# Redesigning a minibinder against a rust fungus protein

Target sequence: MLHTSIVAAYDTDPFCVALKKVLSLREDSTIVDNLMFVDGQLVIPNTHSIQKNLINKEHVRLGHLGFIKTLTELHRKFFWTHMSRDVKNASKVCTTLPLTLLDH

Starting binder, 89 residues: MKEVEGEYITIYKDGENFIIRLDSEKLKASLSPEQIDRLKEEIIKLYKDYGIEPKKDEIKVKAKGDLTLEEVKPLVEIEIDDLVFRLLQ

Backbone model:
């Protein structure tokens, strides 16, 4: 499911299209089962639902330890160009959401 | 002049060189002024092109081979994002 979604999005994400053309120029970068890795990090296409789900998973797994710790754990596994900003913004959204979201 | 825009940078070609222009507003959303200064220093070290003169937000990088702007962009962005991550540590 995630594998299929990522691979499908590579061909429509301009960053991923461009990266695929030059990936072989980078040392320690590879393609495994049609997934791109840079320095051992899985390249995540610019698909908000995928990126958001990964951030939320780590945020919950870590017990909401905050921006830097969440970013560090995601960075061990994943790469996307605005990951730092996304993780930071996810922390801000949690503090600005109305408490009524807790009723779901 | 053709430019390609990334998360923190714009890249364009000037003769045989690529120019990396930093986007100050996007950088300020993630980094302190001191961290932005360190980022500039690290980019200069990474690319070893010191010909960048009066423009404070631009770093000139010698072209490697026959890469296009579109091909250079992901390579530069991966390095910049890694530097930003390290500065946030």
């Amino acid at each position: 499911m995630l594998h299929t979604s990522i691979v499908a999005a590579y061909d429509t994400d301009p960053f991923c299209v461009a990266l695929k053309k030059v990936l072989s120029l980078r040392e320690d970068s590879t393609i495994v089962d049609n997934l791109m890795f840079v320095d051992g990090q899985l390249v995540i296409p610019n698909t908000h639902s995928i990126q958001k789900n990964l951030i939320n998973k780590e945020h919950v797994r870590l017990g909401h330890l905050g921006f830097i710790k969440t970013l560090t754990e995601l960075h061990r596994k994943f790469f996307w160009t605005h990951m730092s900003r996304d993780v930071k913004n996810a922390s801000k959204v949690c503090t600005t959401l109305p408490l009524t979201l807790l009723d779901h | 002049m053709k430019e390609v825009e990334g998360e923190y940078i714009t890249i364009y070609k000037d003769g045989e060189n690529f120019i990396i222009r930093l986007d100050s507003e996007k950088l300020k959303a993630s980094l302190s002024p001191e961290q932005i200064d360190r980022l500039k220093e690290e980019i200069i070290k990474l690319y070893k092109d010191y010909g960048i003169e009066p423009k404070k937000d631009e770093i000139k990088v010698k072209a490697k081979g026959d890469l296009t702007l579109e091909e250079v962009k992901p390579l530069v962005e991966i390095e910049i994002d890694d530097l930003v991550f390290r500065l946030l540590q």

The target was an integrase zinc-binding domain-containing protein from Puccinia coronata f. sp. avenae, possibly just one domain of it. All structures and effects described here are model predictions, and none has been checked by experiment.

The binder lay with its third helix along a mostly helical site. At one end, binder P74, L75 and I78 covered a largely nonpolar patch that included target F15, A18, L19, V22, V38 and F79. Beside it, target R26 formed a salt bridge with binder E79. Farther along, binder F85 rested against target L71, T72 and H75, while E7, in a binder loop, paired with target R85.

Each design was made from the incumbent, the best design so far, and compared with it.

## 1. L75N and F85Y

Replacing L75 with asparagine and F85 with tyrosine gave a design that ranked worse. Binder N75 hydrogen-bonded to target R26 but left V22, and Y85 kept target L71 and H75 while losing T72. Both replacements added polarity on the helix's binding face, probably at the expense of nonpolar packing, though their effects could not be separated.

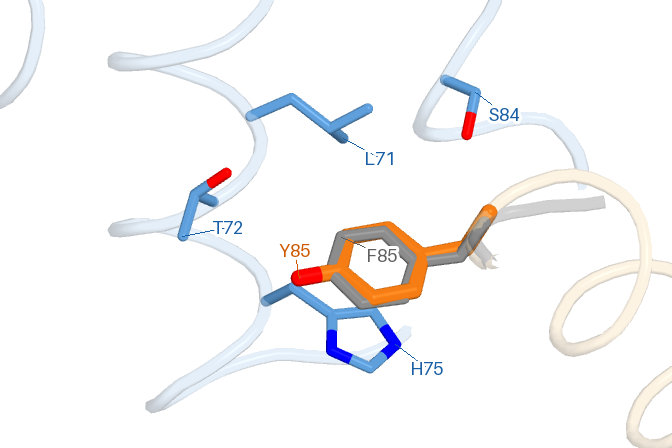
F85Y beside target L71, T72, H75 and S84, with the old side chain gray, the new one orange and target residues blue. Only one of the repeated predictions is pictured each time, with dashes for its possible hydrogen bonds; the discussion ignores those that don't recur across predictions.

## 2. L75R

L75R alone ranked far worse, and the binder could no longer be placed reliably. The leucine had lain against target V22 and R26. Arginine presumably suited neither, bringing a charge to the nonpolar valine and a like charge to R26.

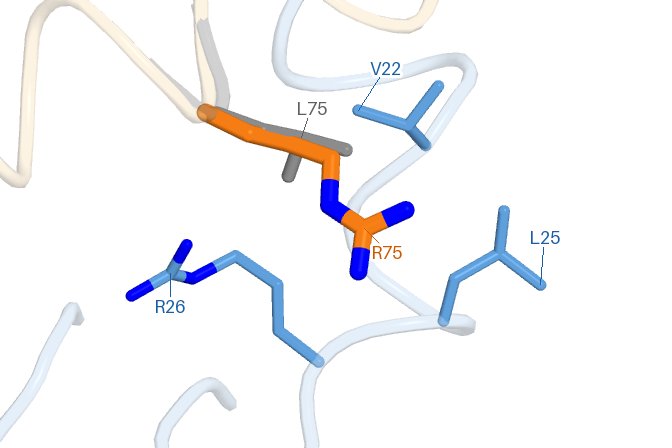
L75R with target V22, L25 and R26.

## 3. L75A and F85N

With L75A and F85N, the design was expected to be a far weaker binder. Its position on the target was uncertain, so new contacts could not be read. Alanine was probably too short to cover target V22, and asparagine a poor substitute for a ring against target L71; either or both may have mattered.

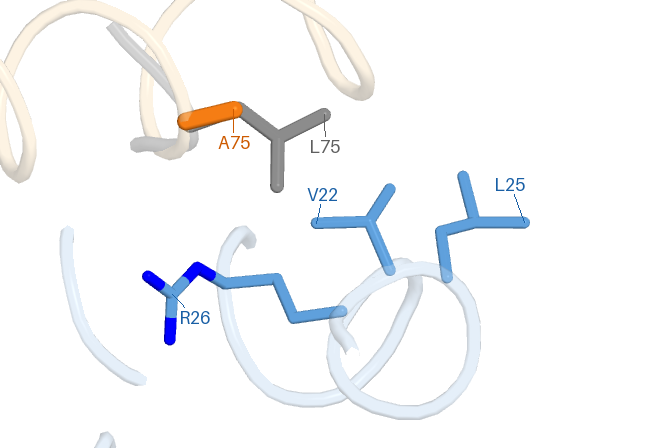
L75A, laid onto the earlier design's pose, with target V22, L25 and R26.

## 4. S30T and L88K

The pair S30T and L88K was computed to be unfavorable. Binder S30, in the first helix, had grazed target K88, and binder L88 had brushed target F67, I68, L71 and S84. Neither new residue held a lasting contact. The salt bridge from binder E7 and a hydrogen bond from binder Q89 to target T72 also disappeared, suggesting a wider shift.

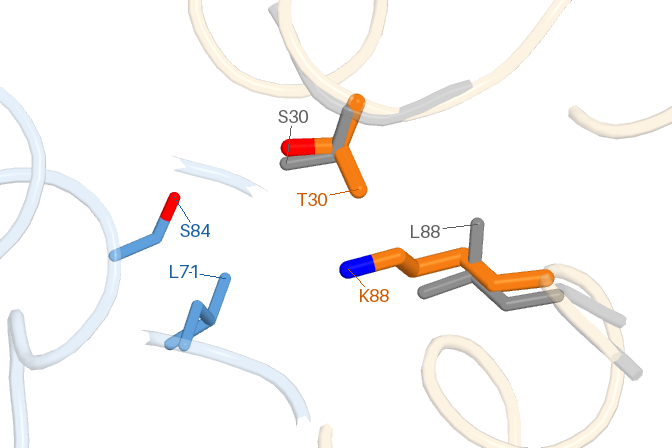
L88K and S30T, with the old binder laid onto the new pose, and target L71 and S84.

## 5. I78L and L88V

The modelled interaction got weaker with I78L and L88V. Binder L78 retained target R26, V38 and F79 but lost L19, while V88 only skimmed target I68 and L71. Leucine matches isoleucine in size but branches farther from the backbone, so shape may have mattered at 78, although the shorter valine could also have contributed.

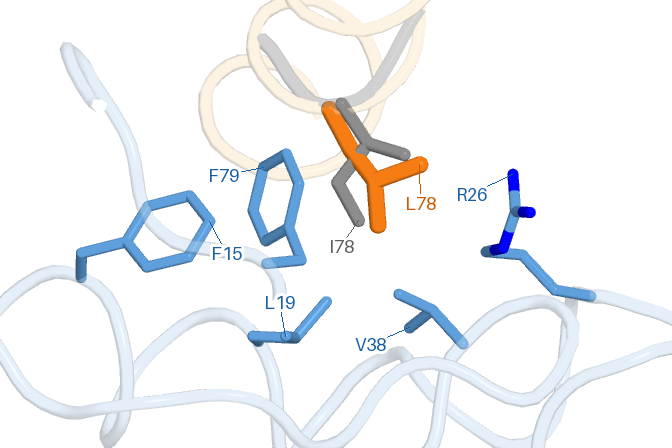
I78L among target F15, L19, R26, V38 and F79.

## 6. L88Q

L88Q left the ranking about the same, and the incumbent stayed. Near the end of the binder helix, glutamine traded leucine's glancing contacts for a hydrogen bond to target S84. This position evidently could accept a neutral polar side chain.

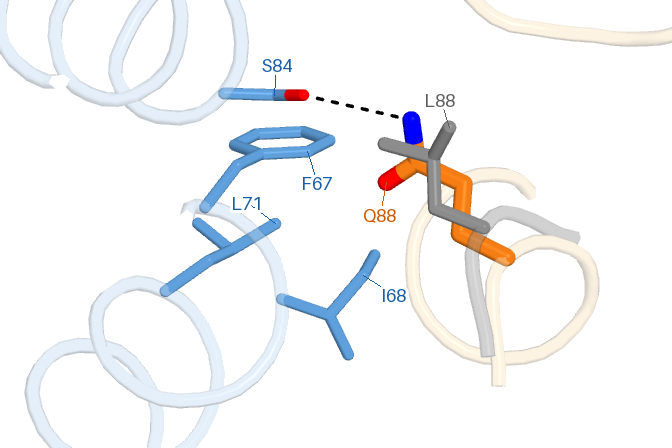
L88Q with target F67, I68, L71 and S84.

## 7. F85R

F85R made the modelled interaction far weaker. The binder's new arginine touched target H75 but gave up L71 and T72, and binder Q89 lost its hydrogen bond to T72. This single replacement suggested that the surface around target L71 needed nonpolar cover, which a flexible, charged side chain supplied poorly.

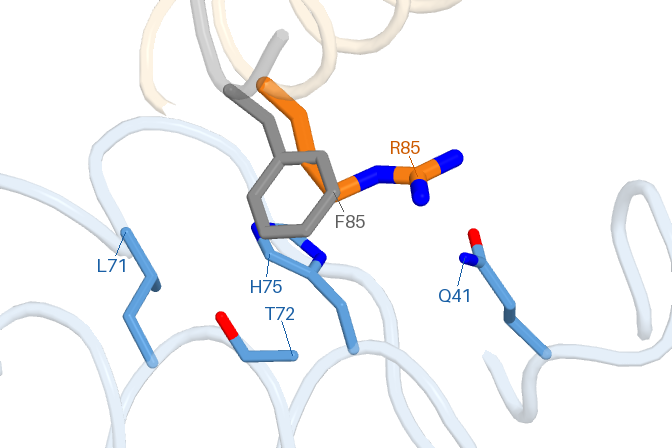
F85R with target Q41, L71, T72 and H75.

## 8. E7A and D81A

Together, E7A and D81A made little difference to the ranking and were not kept. Binder A7 still met target T81 and H82, though the salt bridge to target R85 was gone, and binder A81 still met target F79 and T81. Neither acid appeared essential, perhaps because exposed charges are already well satisfied by water.

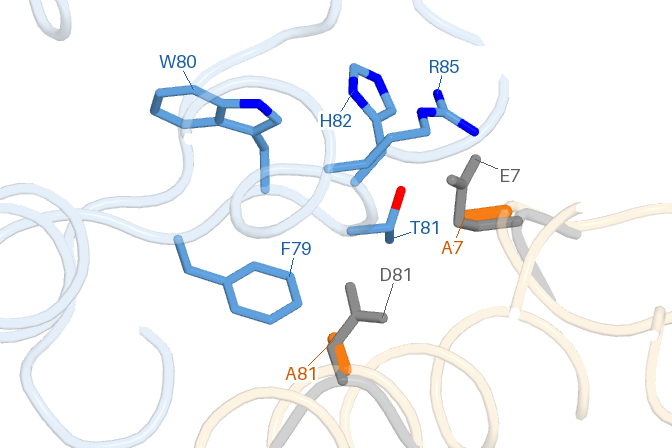
E7A and D81A with target F79, W80, T81, H82 and R85.

## 9. P74A

P74A ranked better and became the incumbent. Alanine kept target F15 and L19 but lost A18, which binder E71 now reached, along with target K21. Binder Y8 gained a hydrogen bond to the backbone of target T81. Proline cannot donate a helical hydrogen bond, so alanine may have let the helix settle better while remaining small and nonpolar.

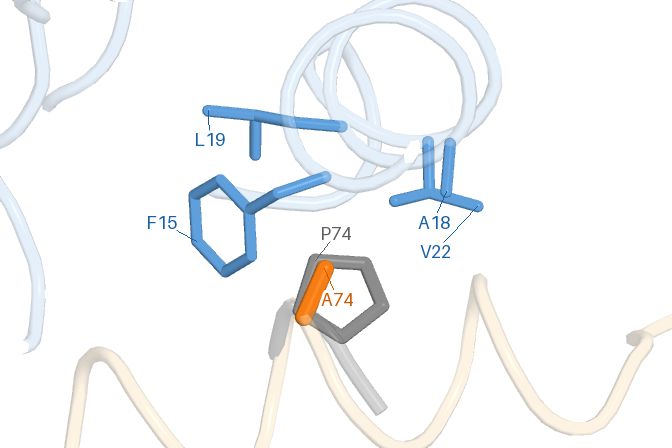
P74A facing target F15, A18, L19 and V22.

## 10. L67Q, E77D, F85L and L88Q

Combining L67Q, E77D, F85L and L88Q ranked about level with the incumbent, which was retained. Binder L85 lost target T72 but kept L71 and H75 and added F79, M83 and S84, so an aromatic ring seemed dispensable. Binder Q88 again hydrogen-bonded to target S84, D77 leaned on target T81, and Q67 merely brushed target L25. Lost hydrogen bonds from binder Y8 and Q89 may have offset the gains.

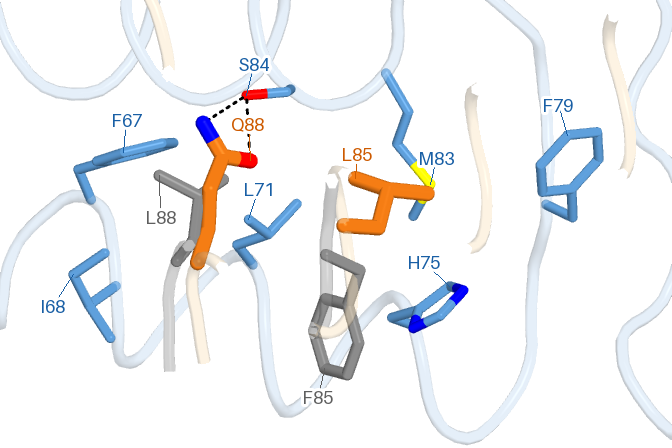
F85L and L88Q with target F67, I68, L71, H75, F79, M83 and S84.

## 11. E53Q

E53Q was computed to be roughly neutral and was set aside. This position lay in a binder strand, where neither glutamate nor glutamine engaged the target, so removing the charge left no evident mark on the interface.

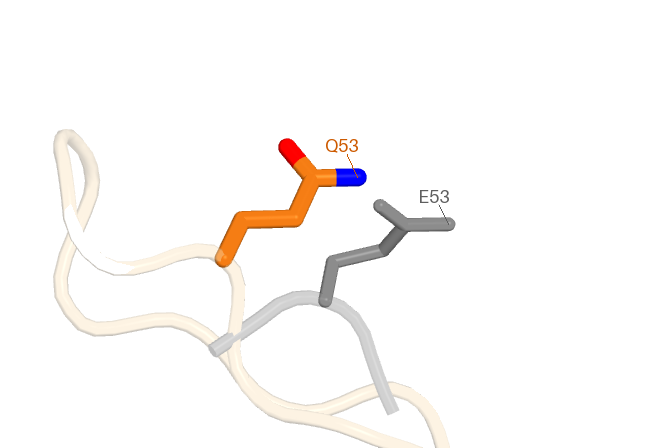
E53Q, with no target residue near enough to be drawn.

## 12. E70R and I78F

The design carrying E70R and I78F ranked far worse, and the model found no dependable binding arrangement. Binder I78 had nestled against target L19, R26 and F79, where a rigid ring may have been too bulky. Binder E70 had only grazed target A18, but an effect of its charge reversal could not be excluded.

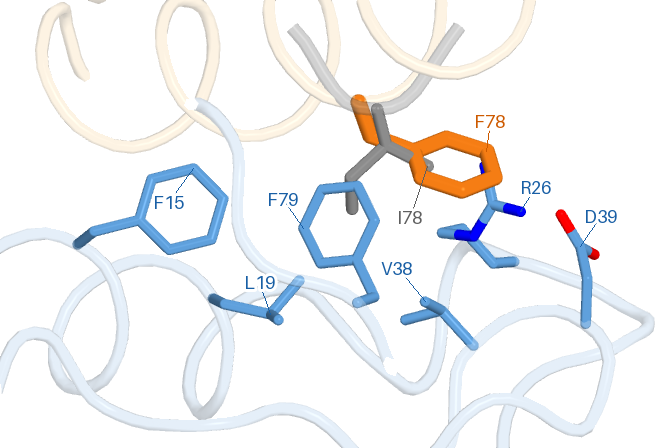
I78F, laid onto the earlier design's pose, with target F15, L19, R26, V38, D39 and F79.

## 13. E70Y and Q89G

E70Y with Q89G was computed to be strongly unfavorable. Tyrosine, like glutamate, only skimmed target A18, while glycine removed the hydrogen bond to target T72. Binder Y8 also lost its hydrogen bond, and binder L88 left target F67. These changes did not fully explain so large a drop, since design 10 had lost the same hydrogen bonds without falling.

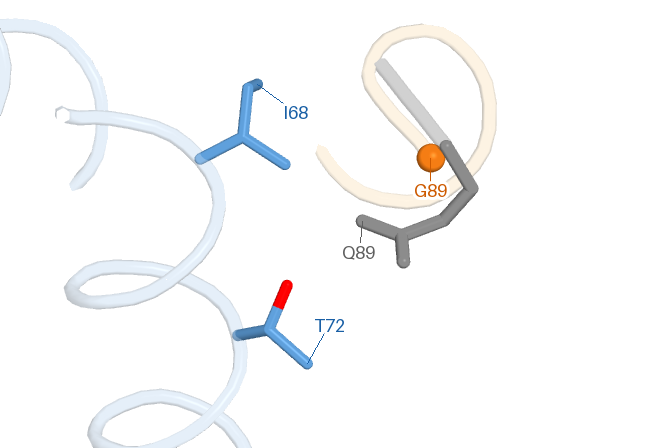
Q89G with target I68 and T72.

## 14. E70V, E77G, I78L and D81Y

A far weaker binder was expected from E70V, E77G, I78L and D81Y, and its placement was too uncertain to interpret. Glycine may have loosened the helix, leucine may have fitted target L19 poorly, and tyrosine may have crowded target F79. No single cause could be isolated.

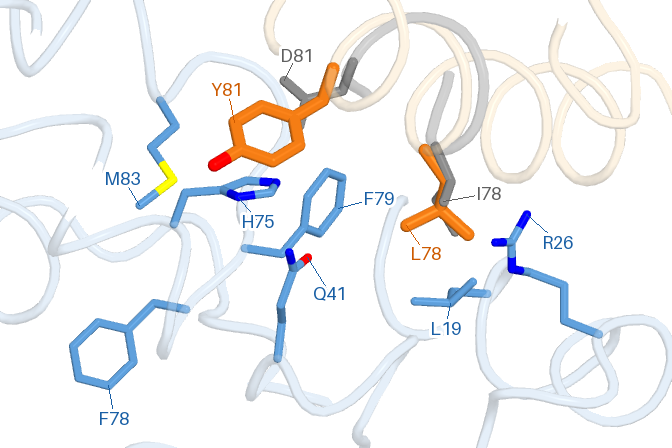
D81Y and I78L with target L19, R26, Q41, H75, F78, F79 and M83.

## 15. D82G and F85I

The modelled interaction got stronger with D82G and F85I, and both joined P74A in the incumbent. Binder I85 kept target L71 and H75 and exchanged T72 for M83. Binder G82 lay lightly against target H75 and F79, and binder Y8 moved its hydrogen bond to target S84. A branched nonpolar side chain and the removal of a nearby acid may have allowed a closer fit, but the credit could not be divided.

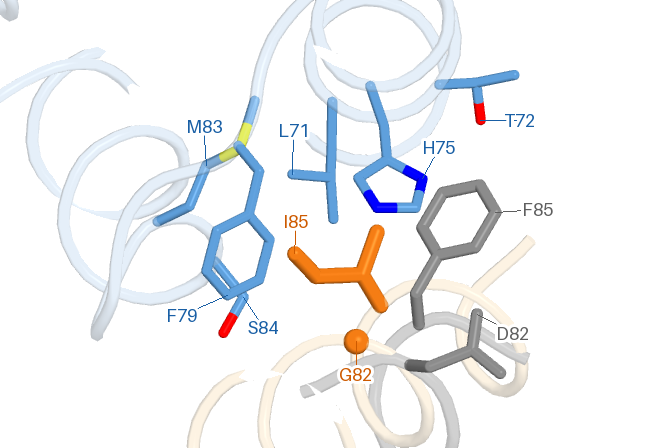
F85I and D82G with target L71, T72, H75, F79, M83 and S84.

## 16. E7G, E71G, E77L and I78V

E7G, E71G, E77L and I78V together ranked worse. Binder G7 lost the salt bridge to target R85, and G71 gave up target K21 and most of its hold on A18 and V22. Binder L77 added target F15, while V78 kept isoleucine's partners and added target R26. The glycines were plausible causes, since they removed packing and added flexibility.

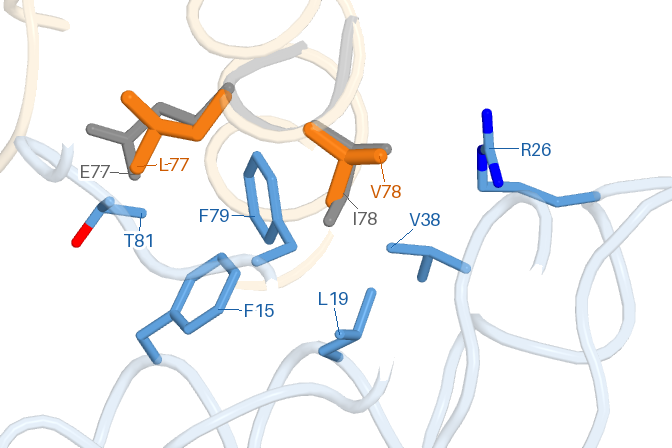
I78V and E77L with target F15, L19, R26, V38, F79 and T81.

## 17. E79D

E79D brought no appreciable change in rank, so glutamate stayed. The shorter aspartate still formed the salt bridge with target R26, suggesting that either acid could reach this flexible partner.

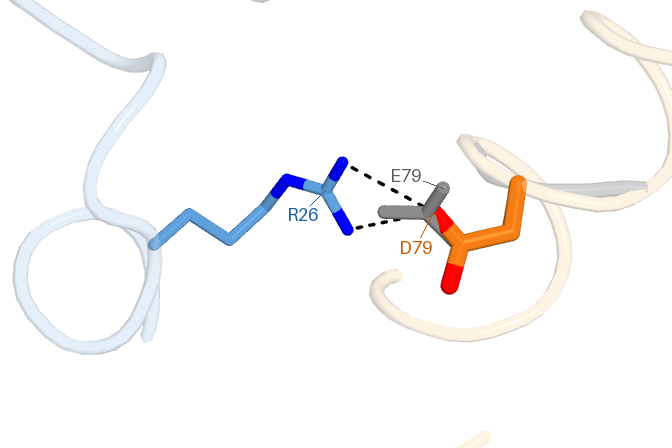
E79D beside target R26.

## 18. E7A, A29E, E77A and I85V

The set E7A, A29E, E77A and I85V was expected to give a weaker binder. Binder V85 lost target M83, A77 loosened its contact with target T81, and A7 lost target R85. Binder E29 gained a backbone hydrogen bond to target K88. Shortening several side chains probably thinned the packing, though E7A had been tolerated in design 8.

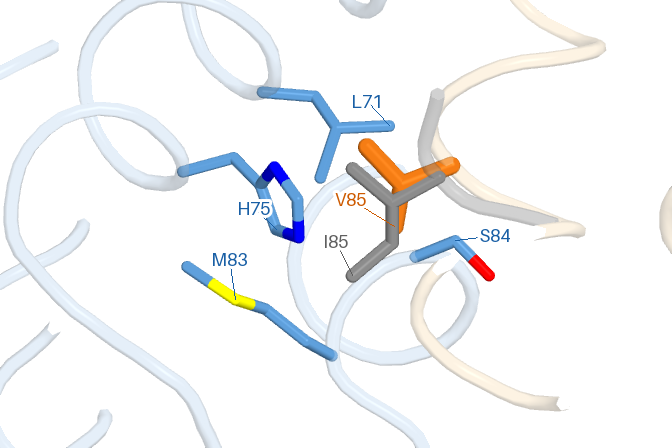
I85V with target L71, H75, M83 and S84.

## 19. S30E, K56G, D81T and L88M

With S30E, K56G, D81T and L88M, the design ranked better and became the incumbent. Binder E30 formed a new salt bridge with target K88, and M88 kept target L71 while swapping I68 for F67. Binder T81 stayed against target F79 but lost aspartate's hydrogen bond to the H82 backbone; binder position 56 remained out of contact. Binder E7 exchanged its salt bridge for hydrogen bonds to the backbone of target M83 and S84. The new charge pair and methionine's flexible reach may have helped, but neither was tried alone.

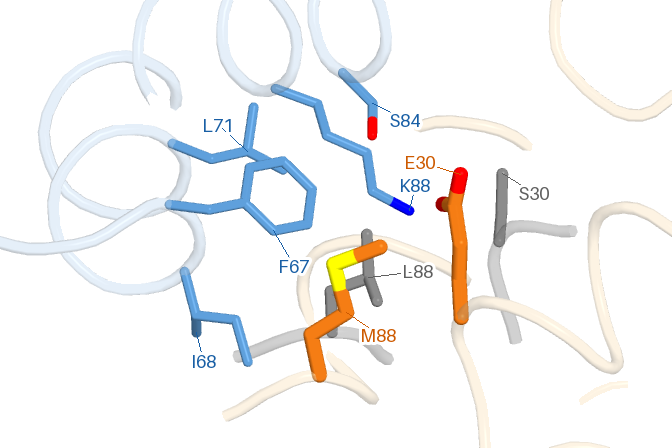
L88M and S30E with target F67, I68, L71, S84 and K88.

## The final design

Design 19 was the best overall: MKEVEGEYITIYKDGENFIIRLDSEKLKAELSPEQIDRLKEEIIKLYKDYGIEPKGDEIKVKAKGDLTLEEVKALVEIEITGLVIRLMQ

It carried S30E, K56G, P74A, D81T, D82G, F85I and L88M. It ranked far better than the starting binder, and its interface was predicted with confidence.

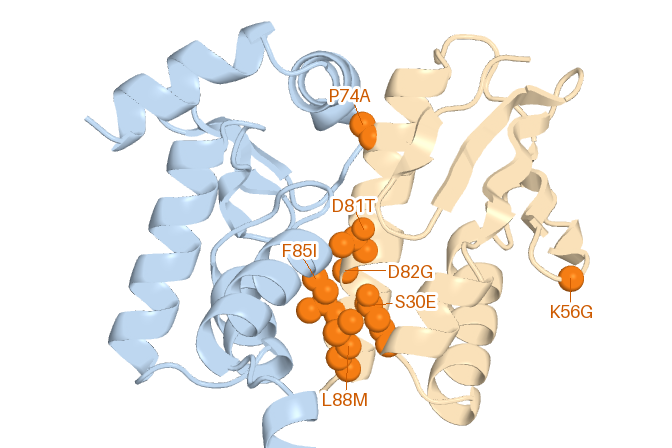
The final complex, with the target pale blue, the binder pale orange and side chains that differ from the start as orange spheres.

## What this target wants from a binder

The predictions favored a helix with nonpolar side chains at binder positions 74, 75, 78 and 85. Alanine outranked proline at 74, facing target F15 and L19. Leucine at 75 covered target V22 and R26, and isoleucine at 78 fitted among target L19, V38 and F79; every design that replaced either ranked lower, although 78 was never changed alone. At 85, facing target L71, H75 and M83, the best design had isoleucine, and phenylalanine and leucine also appeared workable.

Around that core, the predictions favored designs with an acid at binder 79 for target R26, glutamate at 30 for target K88, and methionine, leucine or glutamine at 88. They argued most clearly against arginine at 75 or 85. On evidence from combined replacements only, they also discouraged small or polar residues at those two positions, a bulky ring at 78, and replacing E70.